Designing a minibinder against a Rav1 domain protein

The target is the RAVE complex protein Rav1 C-terminal domain-containing protein of Thalassiosira oceanica, or possibly one domain of it: MLGRLEFKIHNSAEKKRLARSLTKIRGDSRESFAVTSVAAAYGHAQLMILAQRGVSWAQAVVGTRMAMGINGFEKREQAALEWLCKAAAQNYPPALSELSDLHRVGFKSLVRKSQEKANELLLKSANLGFALANSRLALCYIQGACGFEKNPDMAYFRASVAFALDSKDERAALILGSFSL

The starting design is a 92-residue minibinder: MKAKDVKEPDDFIDKLKLKNIEDLKELFLFLLKFPKLTDEQLDKILEALKKYKGEFVEKFKRENPRYKDWSKRELAIELIFFVVRKLKEERQ

Predicted structure:
Amino acid sequence: MLGRLEFKIHNSAEKKRLARSLTKIRGDSRESFAVTSVAAAYGHAQLMILAQRGVSWAQAVVGTRMAMGINGFEKREQAALEWLCKAAAQNYPPALSELSDLHRVGFKSLVRKSQEKANELLLKSANLGFALANSRLALCYIQGACGFEKNPDMAYFRASVAFALDSKDERAALILGSFSL
Amino acid sequence: MKAKDVKEPDDFIDKLKLKNIEDLKELFLFLLKFPKLTDEQLDKILEALKKYKGEFVEKFKRENPRYKDWSKRELAIELIFFVVRKLKEERQ
Repeated sequence: MLGRLEFKIHNSAEKKRLARSLTKIRGDSRESFAVTSVAAAYGHAQLMILAQRGVSWAQAVVGTRMAMGINGFEKREQAALEWLCKAAAQNYPPALSELSDLHRVGFKSLVRKSQEKANELLLKSANLGFALANSRLALCYIQGACGFEKNPDMAYFRASVAFALDSKDERAALILGSFSL
Repeated sequence: MKAKDVKEPDDFIDKLKLKNIEDLKELFLFLLKFPKLTDEQLDKILEALKKYKGEFVEKFKRENPRYKDWSKRELAIELIFFVVRKLKEERQ
């Protein structure tokens, strides 16, 4: 029974709240994957219009592409950060996860490296049902890395959630497989 | 050689030859067992991944240009996940 193992409710109150929230959020993760496919159908100008209209997934796409200077977007770090922050202010989980990455490694002179802030954003993204954020947390917990203490139970929980949200998440699959030895 | 039976990291690394997904899984378990590897040891692991599926390694780097800011350990682990995913996609 891969990726759907139920957690014992006697765990911390945080685990219980997360389990209930993630059950509710599971259907919403499909929107995140569909957005990636839909974004591929849009040109630069159309994405900018959607972003300016406040469409959170478009803001995240524009922000990400500007941050890296890819897919027809010039590299514009200040503007990229502003777009990502707008998407994150709308609690769009991929934007929260992207901001987490920027805080983890730093982003030019615009974002100072902060593992504490990165972890805060990553946890928020994961708790809103982003599969990638959950599988990254699982990796942190199984290693005791990124400012997290080693916690195999939390690693198993987060990997199970990530795999349930995205059965093609090999990070989650490999972590879950390490427990069946 | 199974990661669970390794006592010295170099015994595993010196015999490392990646041929399939199971070898990648054992490499992942090895990395979990030995969290403190030297840069030289990690370079050997990264070279083994490049030798096995260099085209996937380069594709990962193009798709994730911020890899340059990651530790060698983090890069190796993420490459394992990426290569396993790509191999499974080829089977379909």

The target's site is mostly helical. It offers hydrophobic side chains (L139, I142, L174, I175, L181) alongside polar and charged ones (R104, Q143, E170, R171, S178). The binder meets them with its second and fifth helices, while a binder loop reaches target M68, E98 and V105.

All structures and binding changes here are computed, and none is confirmed by measurement. Each candidate is made from the best design so far, the incumbent, and compared with it.

1. Problem: How does R66→Y/V84→H alter the binder's interaction with the target? Solution: The predicted interaction is greatly diminished, and the starting design stays. In that design, loop residue R66 forms a salt bridge with target E98, and V84 in helix 5 rests against target E170. The candidate cannot be placed reliably, so its contacts are unknown. Losing the charge pair or crowding E170 with a ring could each do harm, but the two effects cannot be separated.

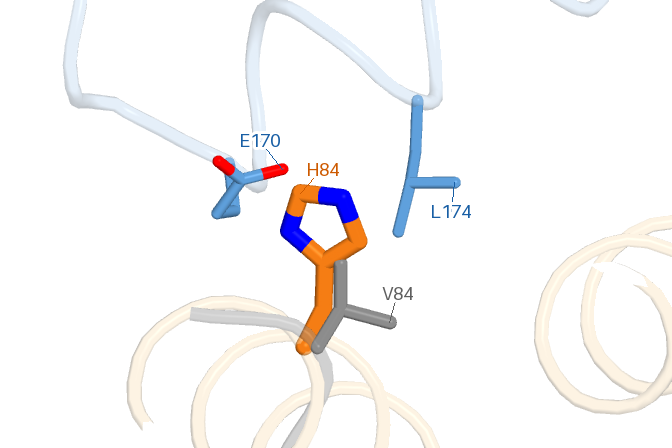
V84→H near target E170 and L174, with the candidate laid onto the earlier pose (old side chain gray, new one orange, target residues blue). Throughout, dashed lines are the polar contacts of just the one model drawn; the discussion ignores those that don't recur across predictions.

2. Problem: How does R73→N stack up against the incumbent? Solution: Far behind it in predicted binding. R73, in the binder's helix 5, hydrogen-bonds to target Q143, and with asparagine no dependable binding arrangement emerges. Asparagine can also form hydrogen bonds, but it is uncharged and much shorter, so it may fail to span the gap.

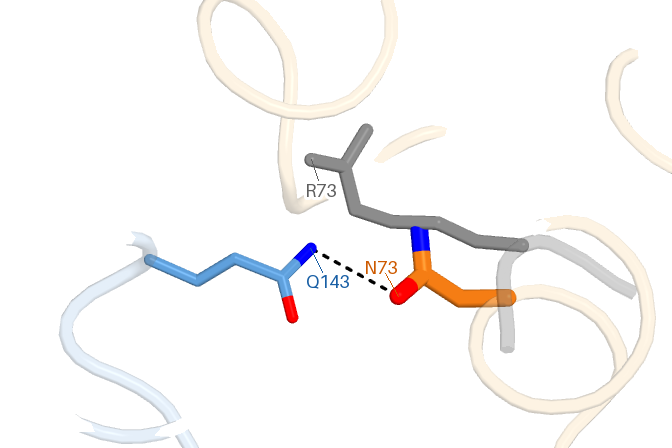
R73→N beside target Q143.

3. Problem: Which word fits the binding of the L29→I candidate, stronger or weaker? Solution: Stronger, by prediction, and it becomes the incumbent. In helix 2, the binder's leucine lies against target S178 and L181, whereas isoleucine keeps only L181. The salt bridge from binder E74 to target R104 also disappears. Isoleucine branches closer to the backbone and may sit differently, but these lost contacts do not explain the gain.

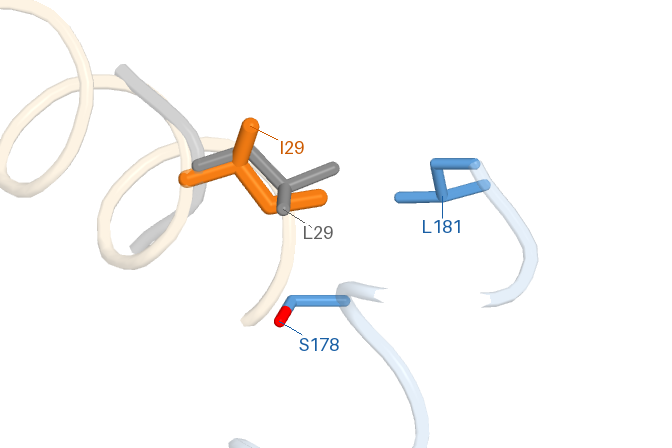
L29→I with target S178 and L181.

4. Problem: Would L32→Y/N64→F make the binder better? Solution: Probably not, as its modelled binding looks far worse. L32 in helix 2 nestles against target I142 and Q143, while binder loop residue N64 has no lasting contact with the target. The candidate finds no convincing placement. Tyrosine may be too bulky for leucine's space, or phenylalanine may disturb the loop, and neither substitution is kept.

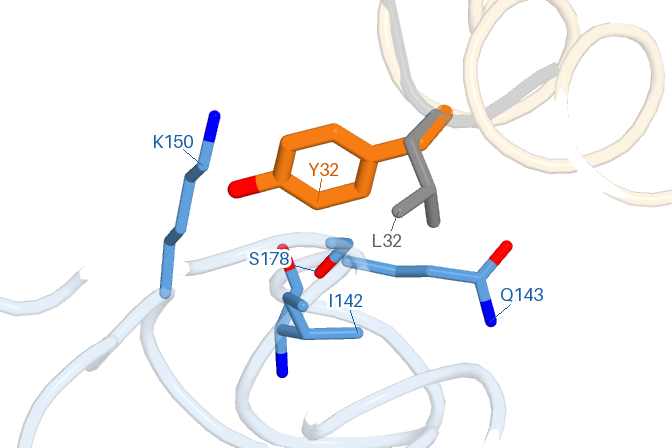
L32→Y, laid onto the earlier pose, among target I142, Q143, K150 and S178.

5. Problem: After D69→E/I77→F, does binding go down or up? Solution: It is predicted to go up, and both substitutions join I29 in the incumbent. Binder loop residue D69 leans on target V105, whereas E69 only grazes V105 and G106. In helix 5, F77 keeps isoleucine's contact with target L139 and adds Q143. Elsewhere, binder F28 loses target L139, and binder R66 loses its salt bridge to target E98. The broad ring plausibly covers more surface, though neither substitution can take sole credit.

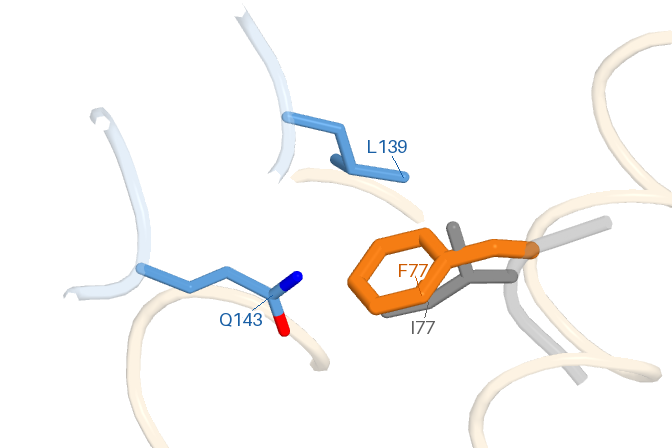
I77→F with target L139 and Q143.

6. Problem: What does E69→M/F81→Y do to the interaction? Solution: It sharply diminishes the computed interaction, so the incumbent stands. Binder E69 only skims target V105 and G106, but F81 in helix 5 sits among target L139, E170, R171 and L174. No trustworthy complex is found for the candidate. Tyrosine's added hydroxyl could be costly to bury in such close quarters, although this pair alone cannot assign the blame.

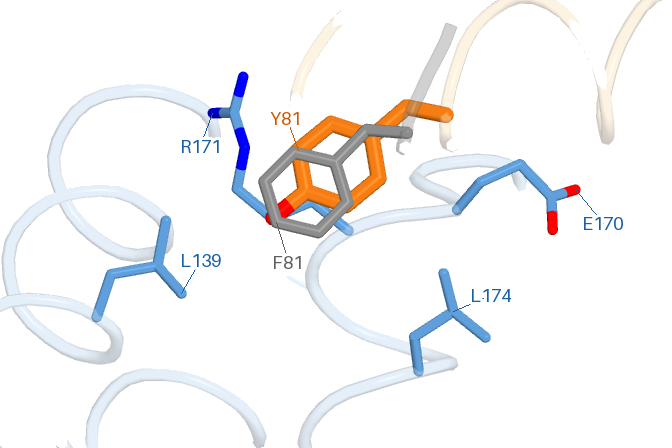
F81→Y among target L139, E170, R171 and L174.

7. Problem: Where does L32→A/R73→Y stand against the incumbent? Solution: Well behind it in expected binding. Binder L32 presses on target I142, but the small alanine scarcely reaches I142 or Q143. Binder Y73 lies against Q143 without arginine's hydrogen bond. The binder also shifts: its F28 regains target L139, its P35 meets Q143, and its L31 makes a backbone hydrogen bond to Q143. These new contacts apparently fail to make up for what is lost.

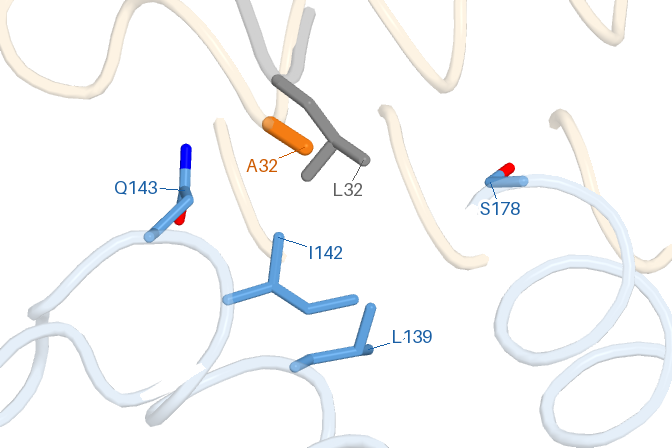
L32→A with target L139, I142, Q143 and S178.

8. Problem: Is binding stronger or weaker with L32→I/F77→L? Solution: Much weaker, according to the prediction. Binder I32 keeps leucine's contact with target I142 and adds Q143, while L77 only brushes target L139 and Q143, where phenylalanine sits firmly. The smaller side chain at 77 is a plausible cause, but the changed branching at 32 could also contribute.

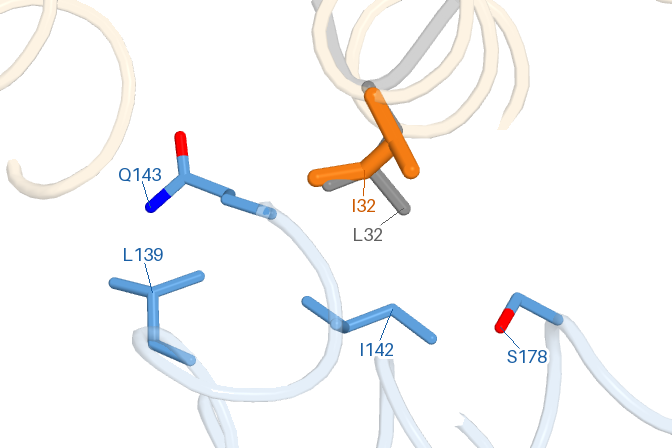
L32→I with target L139, I142, Q143 and S178.

9. Problem: Would V6→A improve the binder? Solution: Probably not, since predicted binding is far worse. Neither valine nor alanine at this binder loop position keeps in touch with the target, so the contacts offer no explanation. Valine may help support the binder's own fold.

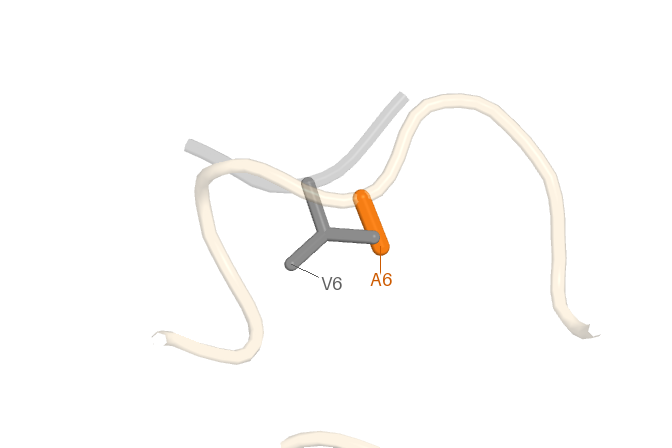
V6→A, with no target residue close enough to draw.

10. Problem: Does binding fall or rise after I29→L? Solution: It stays about level in the model, and the incumbent keeps I29. The restored leucine in helix 2 touches target S178, whereas isoleucine touches L181. Isoleucine's earlier advantage does not show now that the binder carries E69 and F77, which suggests that the preference depends on the surrounding sequence.

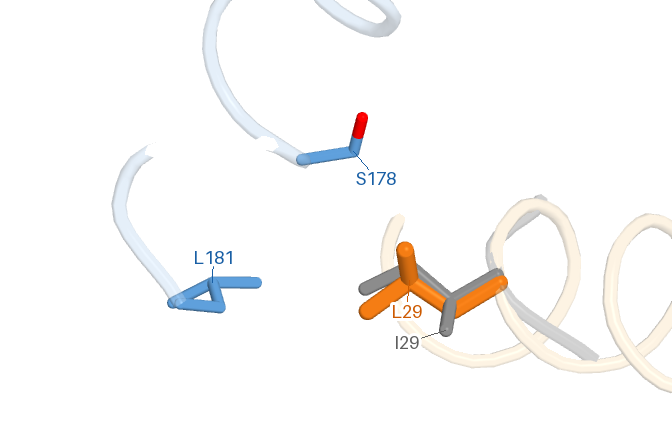
I29→L with target S178 and L181.

11. Problem: How does E69→M by itself alter the interaction? Solution: It leaves the predicted interaction essentially unaltered, so E69 stays. Methionine settles against target V105, which glutamate only grazes. Binder R66 also regains its salt bridge with target E98 and meets target L102, yet these extra loop contacts bring no clear benefit. Because E69→M is tolerated alone, F81→Y becomes the likelier cause of the loss in candidate 6.

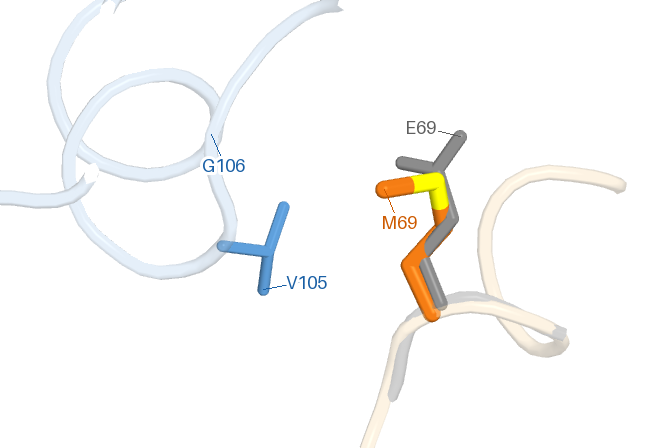
E69→M beside target V105 and G106.

12. Problem: How does R85→M compare with the incumbent? Solution: It falls far behind in computed binding. Both side chains, in the binder's helix 5, lie against target E170, so the contacts alone do not account for the drop. Methionine does remove a positive charge beside an acidic residue, and that attraction may matter even without a salt bridge.

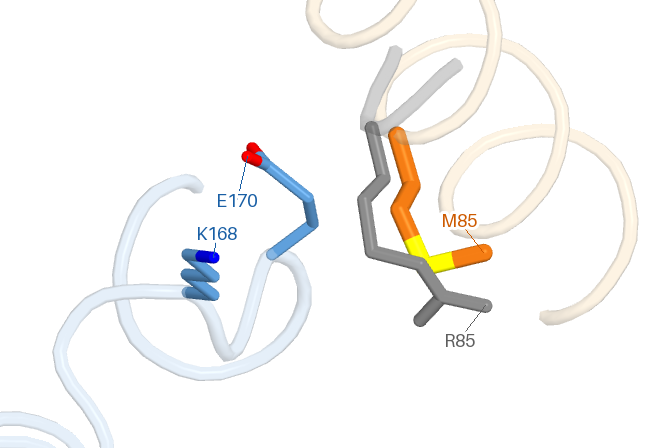
R85→M near target K168 and E170.

13. Problem: Which describes binding with K51→E, stronger or weaker? Solution: Weaker, and by a wide predicted margin. This position in the binder's helix 3 makes no persistent target contact with either side chain. Reversing its charge might upset the binder's internal or long-range electrostatics, but the interface shows no direct cause.

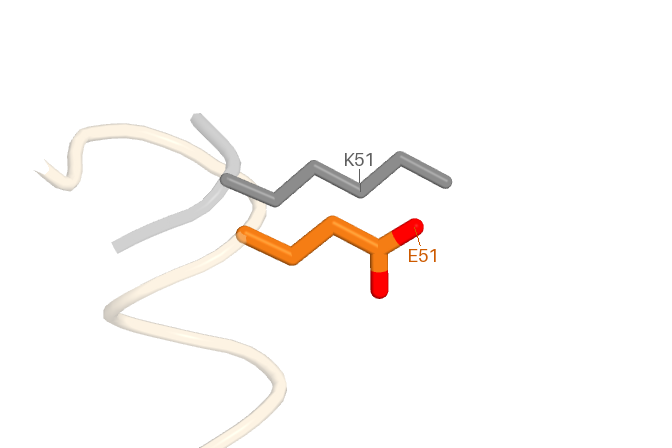
K51→E, with no target residue near enough to show.

14. Problem: Would K88→H give a better binder? Solution: Probably not, as expected binding looks much worse. K88 in helix 5 both rests on target E170 and forms a salt bridge with it, while the histidine candidate cannot be positioned with any certainty. Histidine is shorter and mostly uncharged at neutral pH, so it is probably a poor partner for that glutamate.

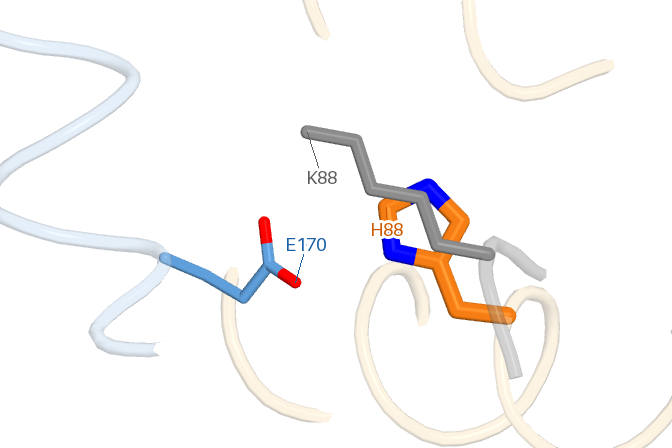
K88→H beside target E170.

15. Problem: After R73→I, does binding go down or up? Solution: It is predicted to go down, and the incumbent keeps R73. Arginine's hydrogen bond to target Q143 gives way to a glancing touch from isoleucine, whose side chain has no polar group. Together with the asparagine and tyrosine candidates, this suggests that the position favors a long, flexible hydrogen-bond donor.

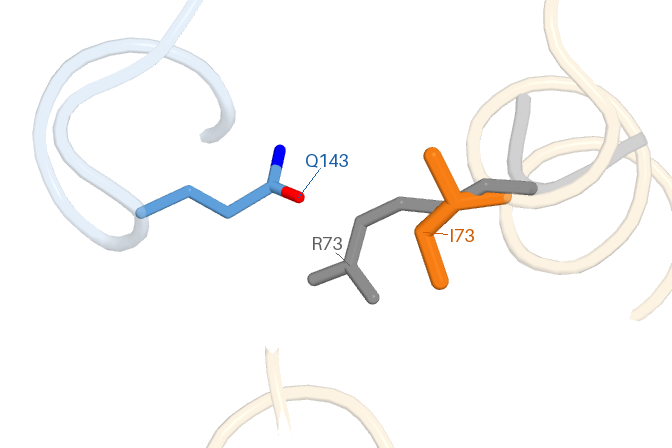
R73→I beside target Q143.

The best design overall carries L29→I/D69→E/I77→F: MKAKDVKEPDDFIDKLKLKNIEDLKELFIFLLKFPKLTDEQLDKILEALKKYKGEFVEKFKRENPRYKEWSKRELAFELIFFVVRKLKEERQ

It is predicted to bind far better than the starting design. Its interface is modelled with confidence, and the salt bridge from binder E74 to target R104 is present again.

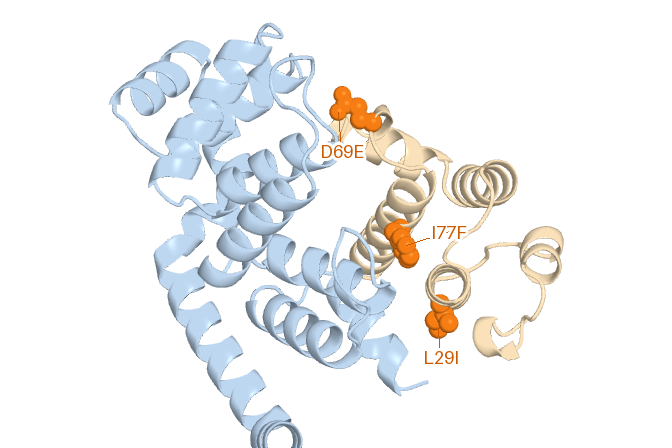
The whole final complex, with the target pale blue, the binder pale orange and the side chains that differ from the start as orange spheres.

For this target, the predictions favor a hydrophobic center built from two binder helices. In helix 2, F28 covers target L174 and I175, with binder K25 also resting on L174. Binder L32 meets target I142, and position 29 accepts isoleucine or leucine in the final sequence. In helix 5, phenylalanine appears to suit both position 77, over target L139 and Q143, and position 81, among target L139, E170, R171 and L174. The evidence for binder positions 32, 77 and 81 comes from paired substitutions and is therefore less direct.

Around that center, the predictions favor long, charged side chains: binder R73 for target Q143, and binder R85 and K88 for target E170, where binder V84 also rests. Binder E74 and E78 pair with target R104 and R171, though no substitution tests them. Binder loop position 69 tolerates glutamate or methionine.

The predictions argue against shortening binder R73 or removing positive charge near target E170, and more tentatively against shrinking binder F77, adding a hydroxyl to F81 or replacing L32. They also favor keeping binder V6 and K51, even though neither makes steady contact with the target.